The target is the copper chaperone PCu(A)C from Variovorax.

Target sequence: MVHAHEYSAGALKIVHPFAAVSPPGATSGAAFIVRIENARPEQDRLIRATSPIASQVLLHQHETTSNGVMKMREVGFISVEGGANTNLGRDSGYHLMLHKLQKPLVAGDKFPATLYFERAGPVEVHFAVTPSASGSADKVQHHKH

Starting binder sequence: DPLAAFIEYGLSPDTKEFLKTFGLSPENATFKALERAVSSFEKNPKLFEGLSEEQEDAVVMLYNFYLDLKDQ

The predicted pose of the binder on its target:
Amino acid sequence: MVHAHEYSAGALKIVHPFAAVSPPGATSGAAFIVRIENARPEQDRLIRATSPIASQVLLHQHETTSNGVMKMREVGFISVEGGANTNLGRDSGYHLMLHKLQKPLVAGDKFPATLYFERAGPVEVHFAVTPSASGSADKVQHHKH
Amino acid sequence: DPLAAFIEYGLSPDTKEFLKTFGLSPENATFKALERAVSSFEKNPKLFEGLSEEQEDAVVMLYNFYLDLKDQ
Repeated sequence: MVHAHEYSAGALKIVHPFAAVSPPGATSGAAFIVRIENARPEQDRLIRATSPIASQVLLHQHETTSNGVMKMREVGFISVEGGANTNLGRDSGYHLMLHKLQKPLVAGDKFPATLYFERAGPVEVHFAVTPSASGSADKVQHHKH
Repeated sequence: DPLAAFIEYGLSPDTKEFLKTFGLSPENATFKALERAVSSFEKNPKLFEGLSEEQEDAVVMLYNFYLDLKDQ
């Protein structure tokens, strides 16, 4: 197991923070976390994130509405349920949005960030920028079951 | 399907209409449709100069979906 892709913060294990390369011309980027494991029975909350590579990092959600109007919107926190794994991947309905990037997100790069948890406090992580055309490198390292 | 769900439930009506101009909708959320849309985004970097913040964020998220699906 490569621990550089896992980070500990109290009862939390933050597994595999990643981001995709930015599209040409964009100054925004999206970042994700494969999962956050919470070993304690108490819920925690991701309440804020910062990174030196962006002017702002927002917690975003897209949610189902009964009126048929859907929005991707900023939220004040993302819950990390006790005794459970929380998925913050592309299919989770949540993501981190980086605004006003200082430089484009380039495949193979990493960038630092601080995640602020209500209970666990701040934790320093690095997001790995996933290669676009060399997603083959990820496929070559695919794990067997 | 996470992409179809994102388009259907994650975006405002205005942004959904915008994405339809690139051939993307919940009913047409195939990898091929996404690939064509992403190609259009990549060929037109000035696109972002005219987008609202929400629309730019949506394009960024679609780009992320493309990269994820491309690995499958």

All structures and outcomes here come from computation, and no affinity has been measured.

The first variant combines Y9G and G10S in binder helix 1, where Y9 rests on target M70 and G10 makes a backbone hydrogen bond with target M72. It ranks better and becomes the running best. Both new residues only graze the strand around target M70, so the contacts leave the gain unexplained.

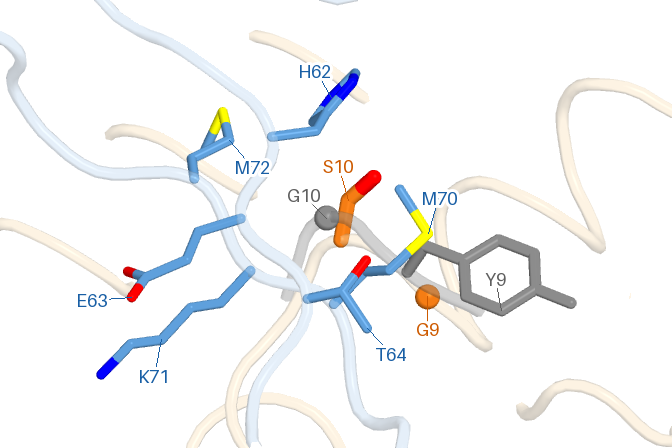
G10S and Y9G near target M70, K71 and M72, with old side chains gray, new ones orange and target residues blue. Throughout, dashed lines are the polar contacts of just the one model drawn; some don't hold up in repeat predictions, and the text doesn't count them.

E53Q and D71N remove negative charges from helix 4. E53 lies against target H99 and hydrogen-bonds to it, while D71 skims target S132. The pair outperforms the running best in silico and is kept. Q53 stays against H99 but bonds to target S28, and binder S10 gains a hydrogen bond to the target M70 backbone. These bonds may help, though neither swap is isolated.

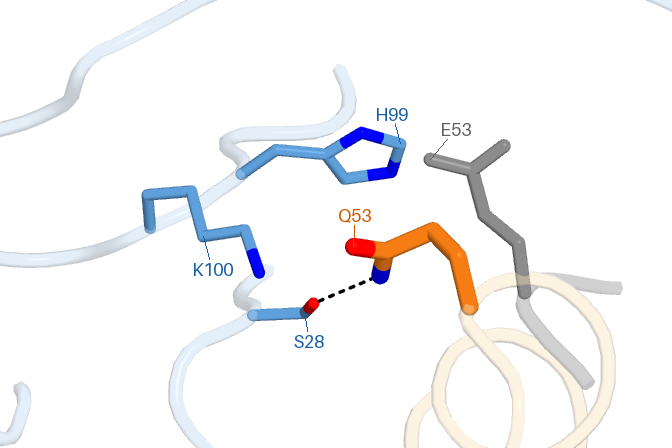
E53Q with target S28, H99 and K100.

D57V replaces a helix 4 aspartate that hydrogen-bonds to target S28 and H99 and contacts M97. The result is a predicted loss. Valine keeps only the M97 contact, and binder Q53 also releases S28. A hydrocarbon side chain cannot hydrogen-bond, which probably leaves this polar cluster unsupported.

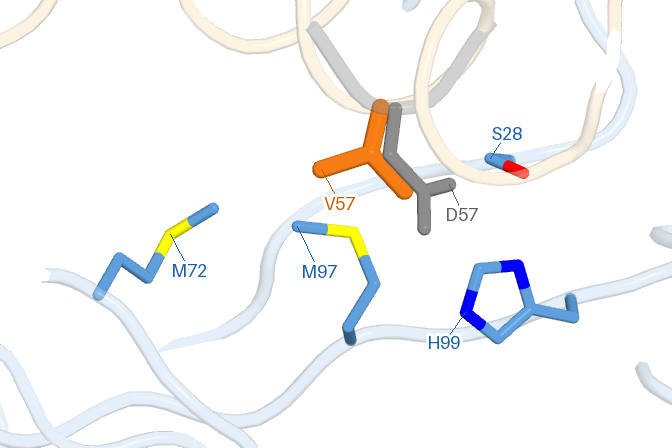
D57V with target S28, M97 and H99.

F6Y adds a hydroxyl to a helix 1 ring nestled against target M70 and M72. This variant ranks worse. Tyrosine retains only M72, while binder A5 loses its backbone bond to M70 and S10 leaves M72. The hydroxyl may fit poorly among the greasy methionines and unsettle the helix.

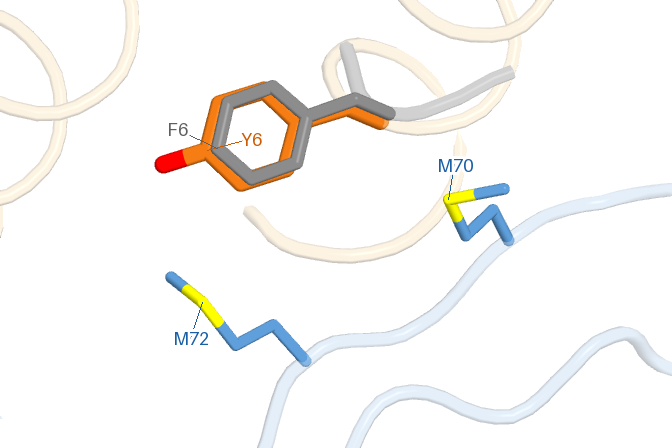
F6Y beside target M70 and M72.

S10H comes with Q53M. Binder S10 bonds to the backbone of target M70 and M72, and Q53 bonds to target S28. Together the swaps underperform in silico. Histidine leans on target H62 and M72, methionine stays on H99, and the hydrogen bonds at both positions vanish. Binder A5 and F6 also lose their methionine contacts, suggesting that the new packing cannot replace the old arrangement.

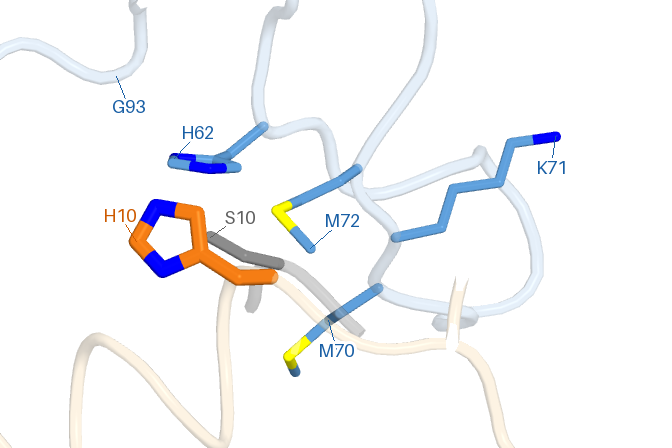
S10H near target H62, M70 and M72, with the old binder laid onto the new pose.

S10I, Q53Y, E56I and V60Y are tried together. Besides the bonds from S10 and Q53, they affect E56, which hydrogen-bonds to target T27 and S28, and V60, which sits on target P23, S28 and G29. The variant ranks far worse. No reliable pose emerges, so its contacts cannot be read. Lost hydrogen bonds and crowding at position 60 are both plausible causes.

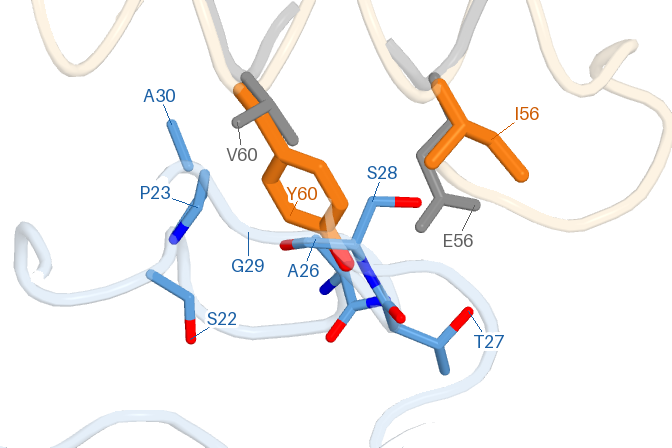
V60Y and E56I near target P23, T27, S28 and G29, with the variant laid onto the earlier design's pose.

G9W is paired with F48L. G9 hardly meets the target, whereas F48, in a binder loop, covers target P23 through A26. A predicted loss follows. Tryptophan reaches target V69, M70 and K71, but binder A5, F6 and S10 lose contacts with M70, and leucine covers only G25 and A26. Either the rearranged helix or the missing aromatic ring could be responsible.

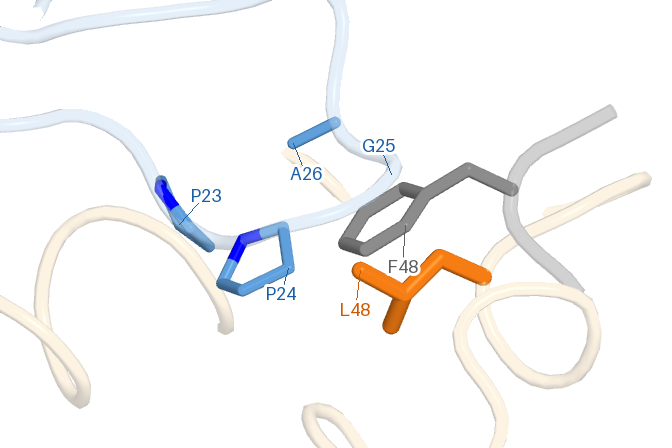
F48L beside target P23 through A26.

A5K and P45S change a helix 1 alanine whose backbone bonds to target M70 and a loop proline resting on target P24. The combination ranks worse. Lysine touches M70 without that bond, serine finds no lasting partner, and binder F48 leaves P24. Loosening at either site may explain the loss.

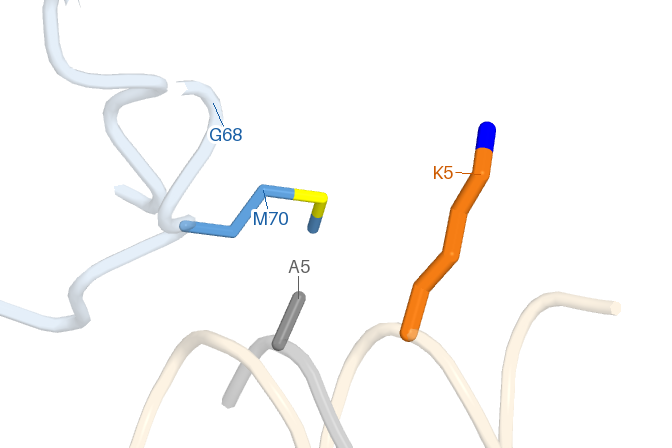
A5K near target G68 and M70.

P2F accompanies D57E. Binder P2 brushes target M70, and D57 links target S28 and H99. This pair underperforms the running best in silico. Phenylalanine settles on M70 and glutamate keeps the H99 bond, but positions 53 and 57 both lose their bonds to S28. The longer acid may disturb the cluster, although P2F could contribute.

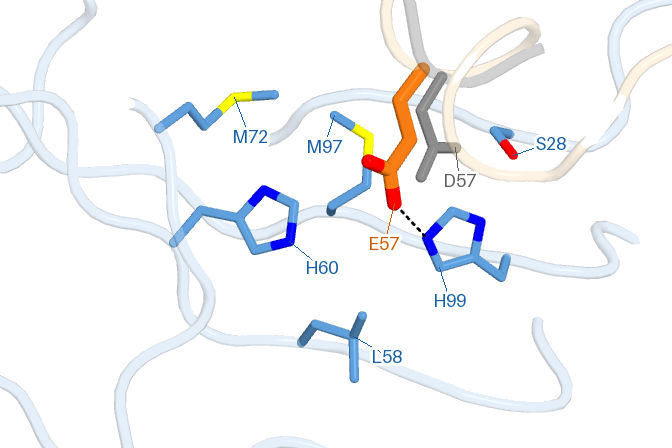
D57E with target S28, M97 and H99.

The next variant carries E17R, P26A, E56D and N64V. Binder E17 and P26 have no lasting target partners, E56 bonds to target T27 and S28, and N64 touches target A133. It delivers a predicted gain and becomes the running best. The shorter aspartate preserves the T27 and S28 bonds, valine meets target F32 and R90, and the other swaps stay out of contact. The nonpolar packing may help, but credit cannot be assigned.

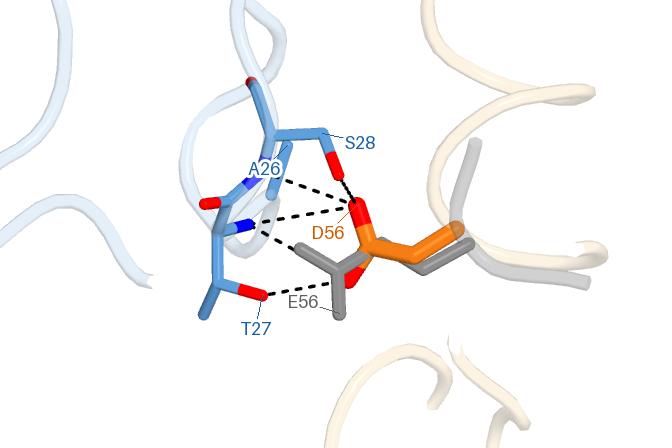
E56D with target A26, T27 and S28.

S10K and M61A alter the serine bonded to the target backbone and a helix 4 methionine lying against target M72, H95 and M97. The predicted loss is large. Lysine merely contacts target K71, and alanine has no lasting partner. Losing the backbone bonds, emptying a largely hydrophobic patch, or both could account for it.

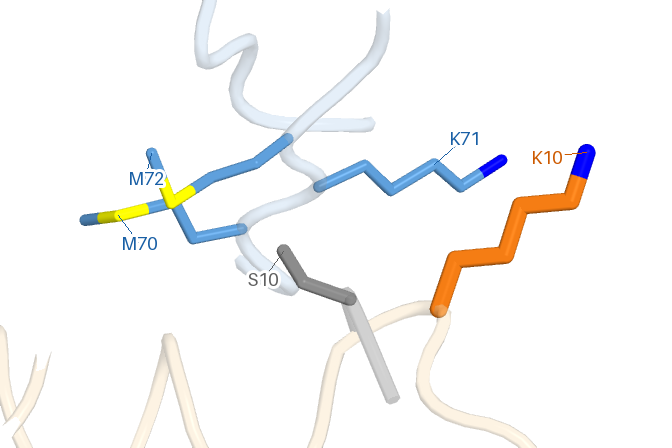
S10K near target M70, K71 and M72.

P2R and L19V replace a proline that skims target M70 and a helix 2 leucine with no regular target contact. The ranking is essentially unchanged, and the running best stands. Arginine rests on M70 but approaches the like charge of target R90, effects that may offset each other. Valine stays out of contact.

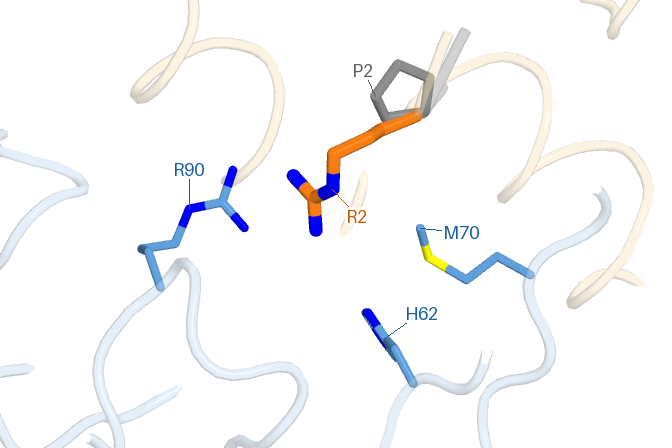
P2R near target H62, M70 and R90.

F48Y, D56H, D57N and Y63W arrive together. Binder F48 and Y63 lie along the target stretch from V21 to A26, D56 bonds to target T27 and S28, and D57 to S28 and H99. The variant ranks about level and is not kept. Tyrosine covers G25 and A26, histidine retains the backbone bonds at T27 and S28, asparagine keeps the H99 bond, and tryptophan bonds to the V21 backbone. Similar chemistry may make up for the contacts lost, including some in helix 1.

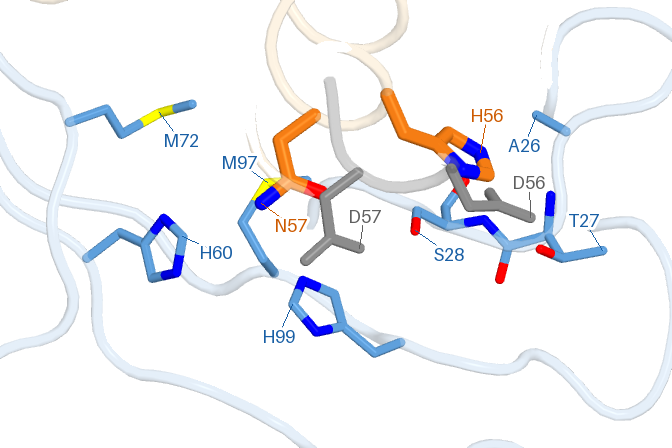
D56H and D57N with target T27, S28, M97 and H99.

S10D, D56K, Y63W and V64I form another set. S10 and D56 hydrogen-bond to the target, Y63 lies on target V21 through P23, and V64 on target F32 and R90. There is no clear predicted change, so the running best remains. Aspartate keeps the backbone bond to target M70, tryptophan again bonds to V21, and isoleucine meets target A20. Lysine loses the T27 and S28 bonds, so these are apparently dispensable or compensated here.

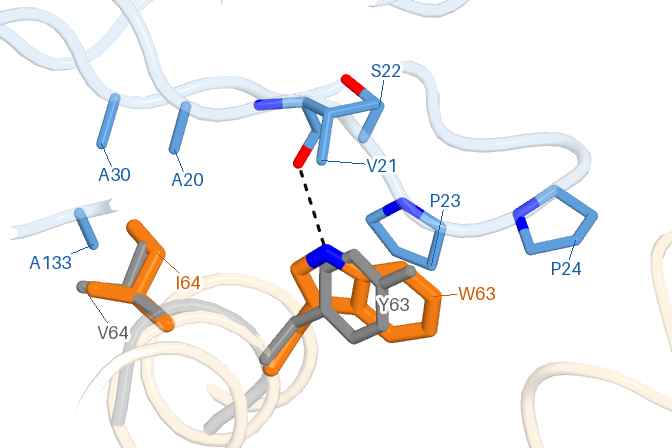
Y63W and V64I near target A20, V21, S22 and P23.

G9Y and D56E restore starting residues, where G9 grazes target V69 through K71 and D56 bonds to target T27 and S28. The variant roughly ties in silico and is set aside. Tyrosine reaches target T65 and S66, glutamate keeps the backbone bonds, and binder S10 gains bonds as A5 and F6 leave target M70. Helix 1 seems able to accommodate a ring at position 9 by trading contacts.

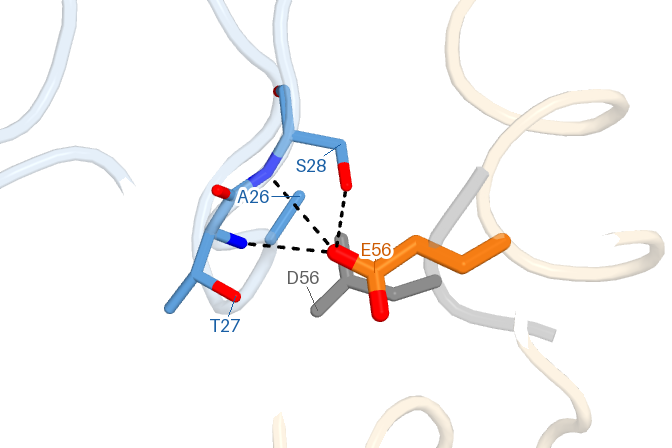
D56E with target A26, T27 and S28.

Y63F and N71H change the tyrosine on target V21 through P23 and an asparagine that brushes target P131 and S132. The ranking holds steady, and neither is adopted. Phenylalanine keeps only P23, while histidine rests on S132. The hydroxyl at position 63 appears unnecessary in this combination.

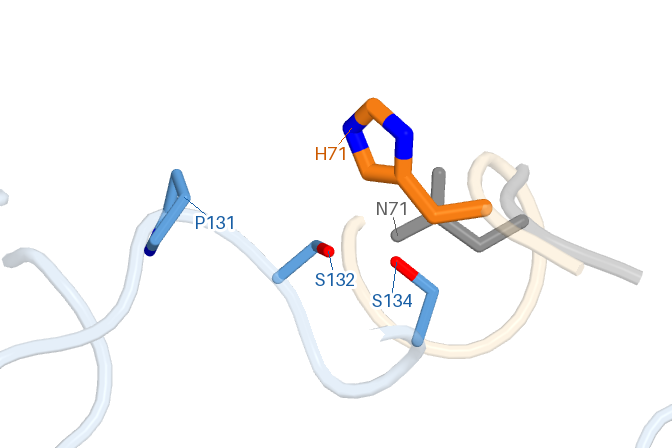
N71H near target P131, S132 and S134.

D14R reverses the charge of a helix 2 residue that has no stable target contact. It ranks better and is carried forward. Arginine finds no partner either, so contacts do not explain the gain. An effect on the binder's fold or overall charge is possible.

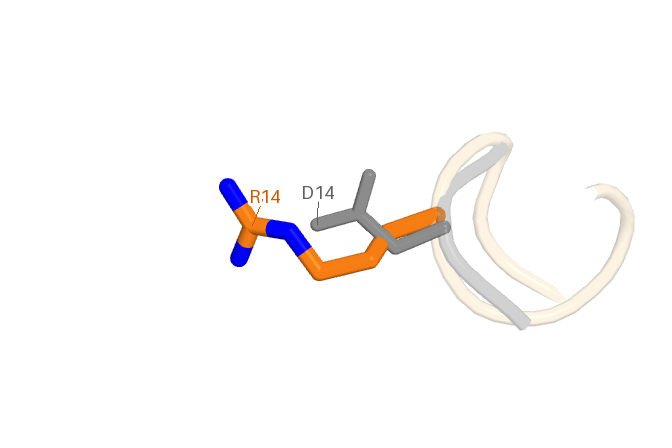
D14R, with no target residue close enough to be drawn.

F6N and G9A replace the ring on target M70 and M72 and the glycine that skims the same strand. This variant underperforms by a wide margin in silico. The pose shifts, asparagine touches only M70, and binder A5 and S10 lose their backbone bonds to it. Since tyrosine also does worse at position 6, while position 9 can accept a ring, losing phenylalanine is the likelier cause.

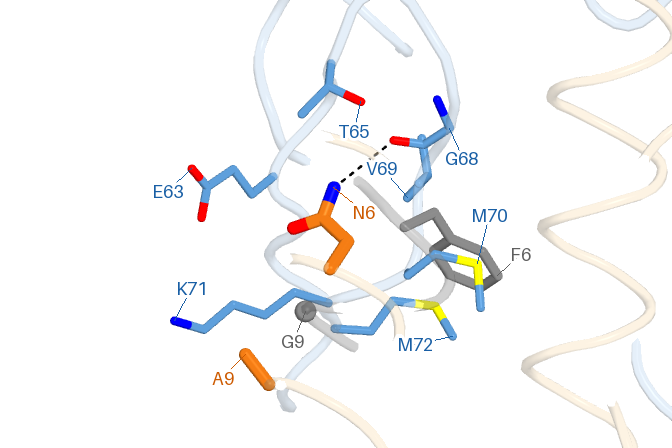
F6N and G9A near target V69, M70, K71 and M72.

The best design overall is the D14R variant, which also carries Y9G, G10S, E17R, P26A, E53Q, E56D, N64V and D71N. It ranks far better than the start, and its interface is predicted with confidence.

Final binder sequence: DPLAAFIEGSLSPRTKRFLKTFGLSAENATFKALERAVSSFEKNPKLFEGLSQEQDDAVVMLYVFYLDLKNQ

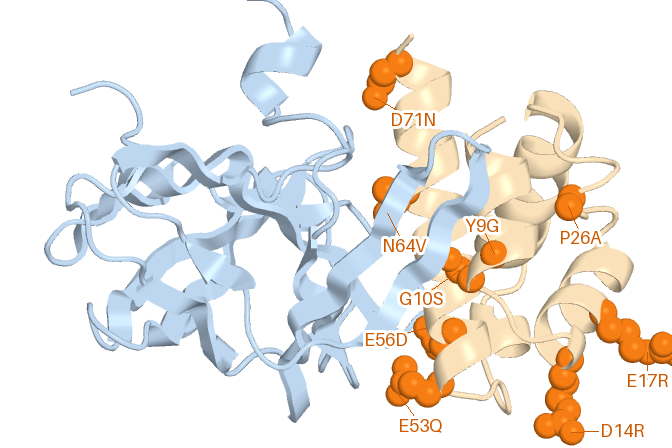
The final complex, with the target pale blue, the binder pale orange and side chains that differ from the start as orange spheres.

The predictions favor a binder whose helix 1 lies close along the target strand from V69 to M72, with F6 on the methionines and small residues, A5 and S10, bonding to the backbone. Polar replacements for F6 fare worse, as do the combinations carrying lysine at position 5 or histidine, isoleucine or lysine at position 10.

On helix 4, they favor Q53 and a short polar residue at 57, aspartate or perhaps asparagine, facing target S28 and H99. Valine is disfavored at 57, and possibly glutamate. D56 bonds to target T27 and S28, but that position tolerates more variety. The modelled hydrophobic contacts use a compact V60 on target S28 and G29 and a long M61 on target M72, H95 and M97; enlarging the former or shortening the latter looks risky, though neither is tested alone. Aromatic rings at binder 48 and 63 suit the target's proline-containing stretch from V21 to A26, while V64 and F65 against target R90, and L67 against target V21 and P131, complete the predicted interface.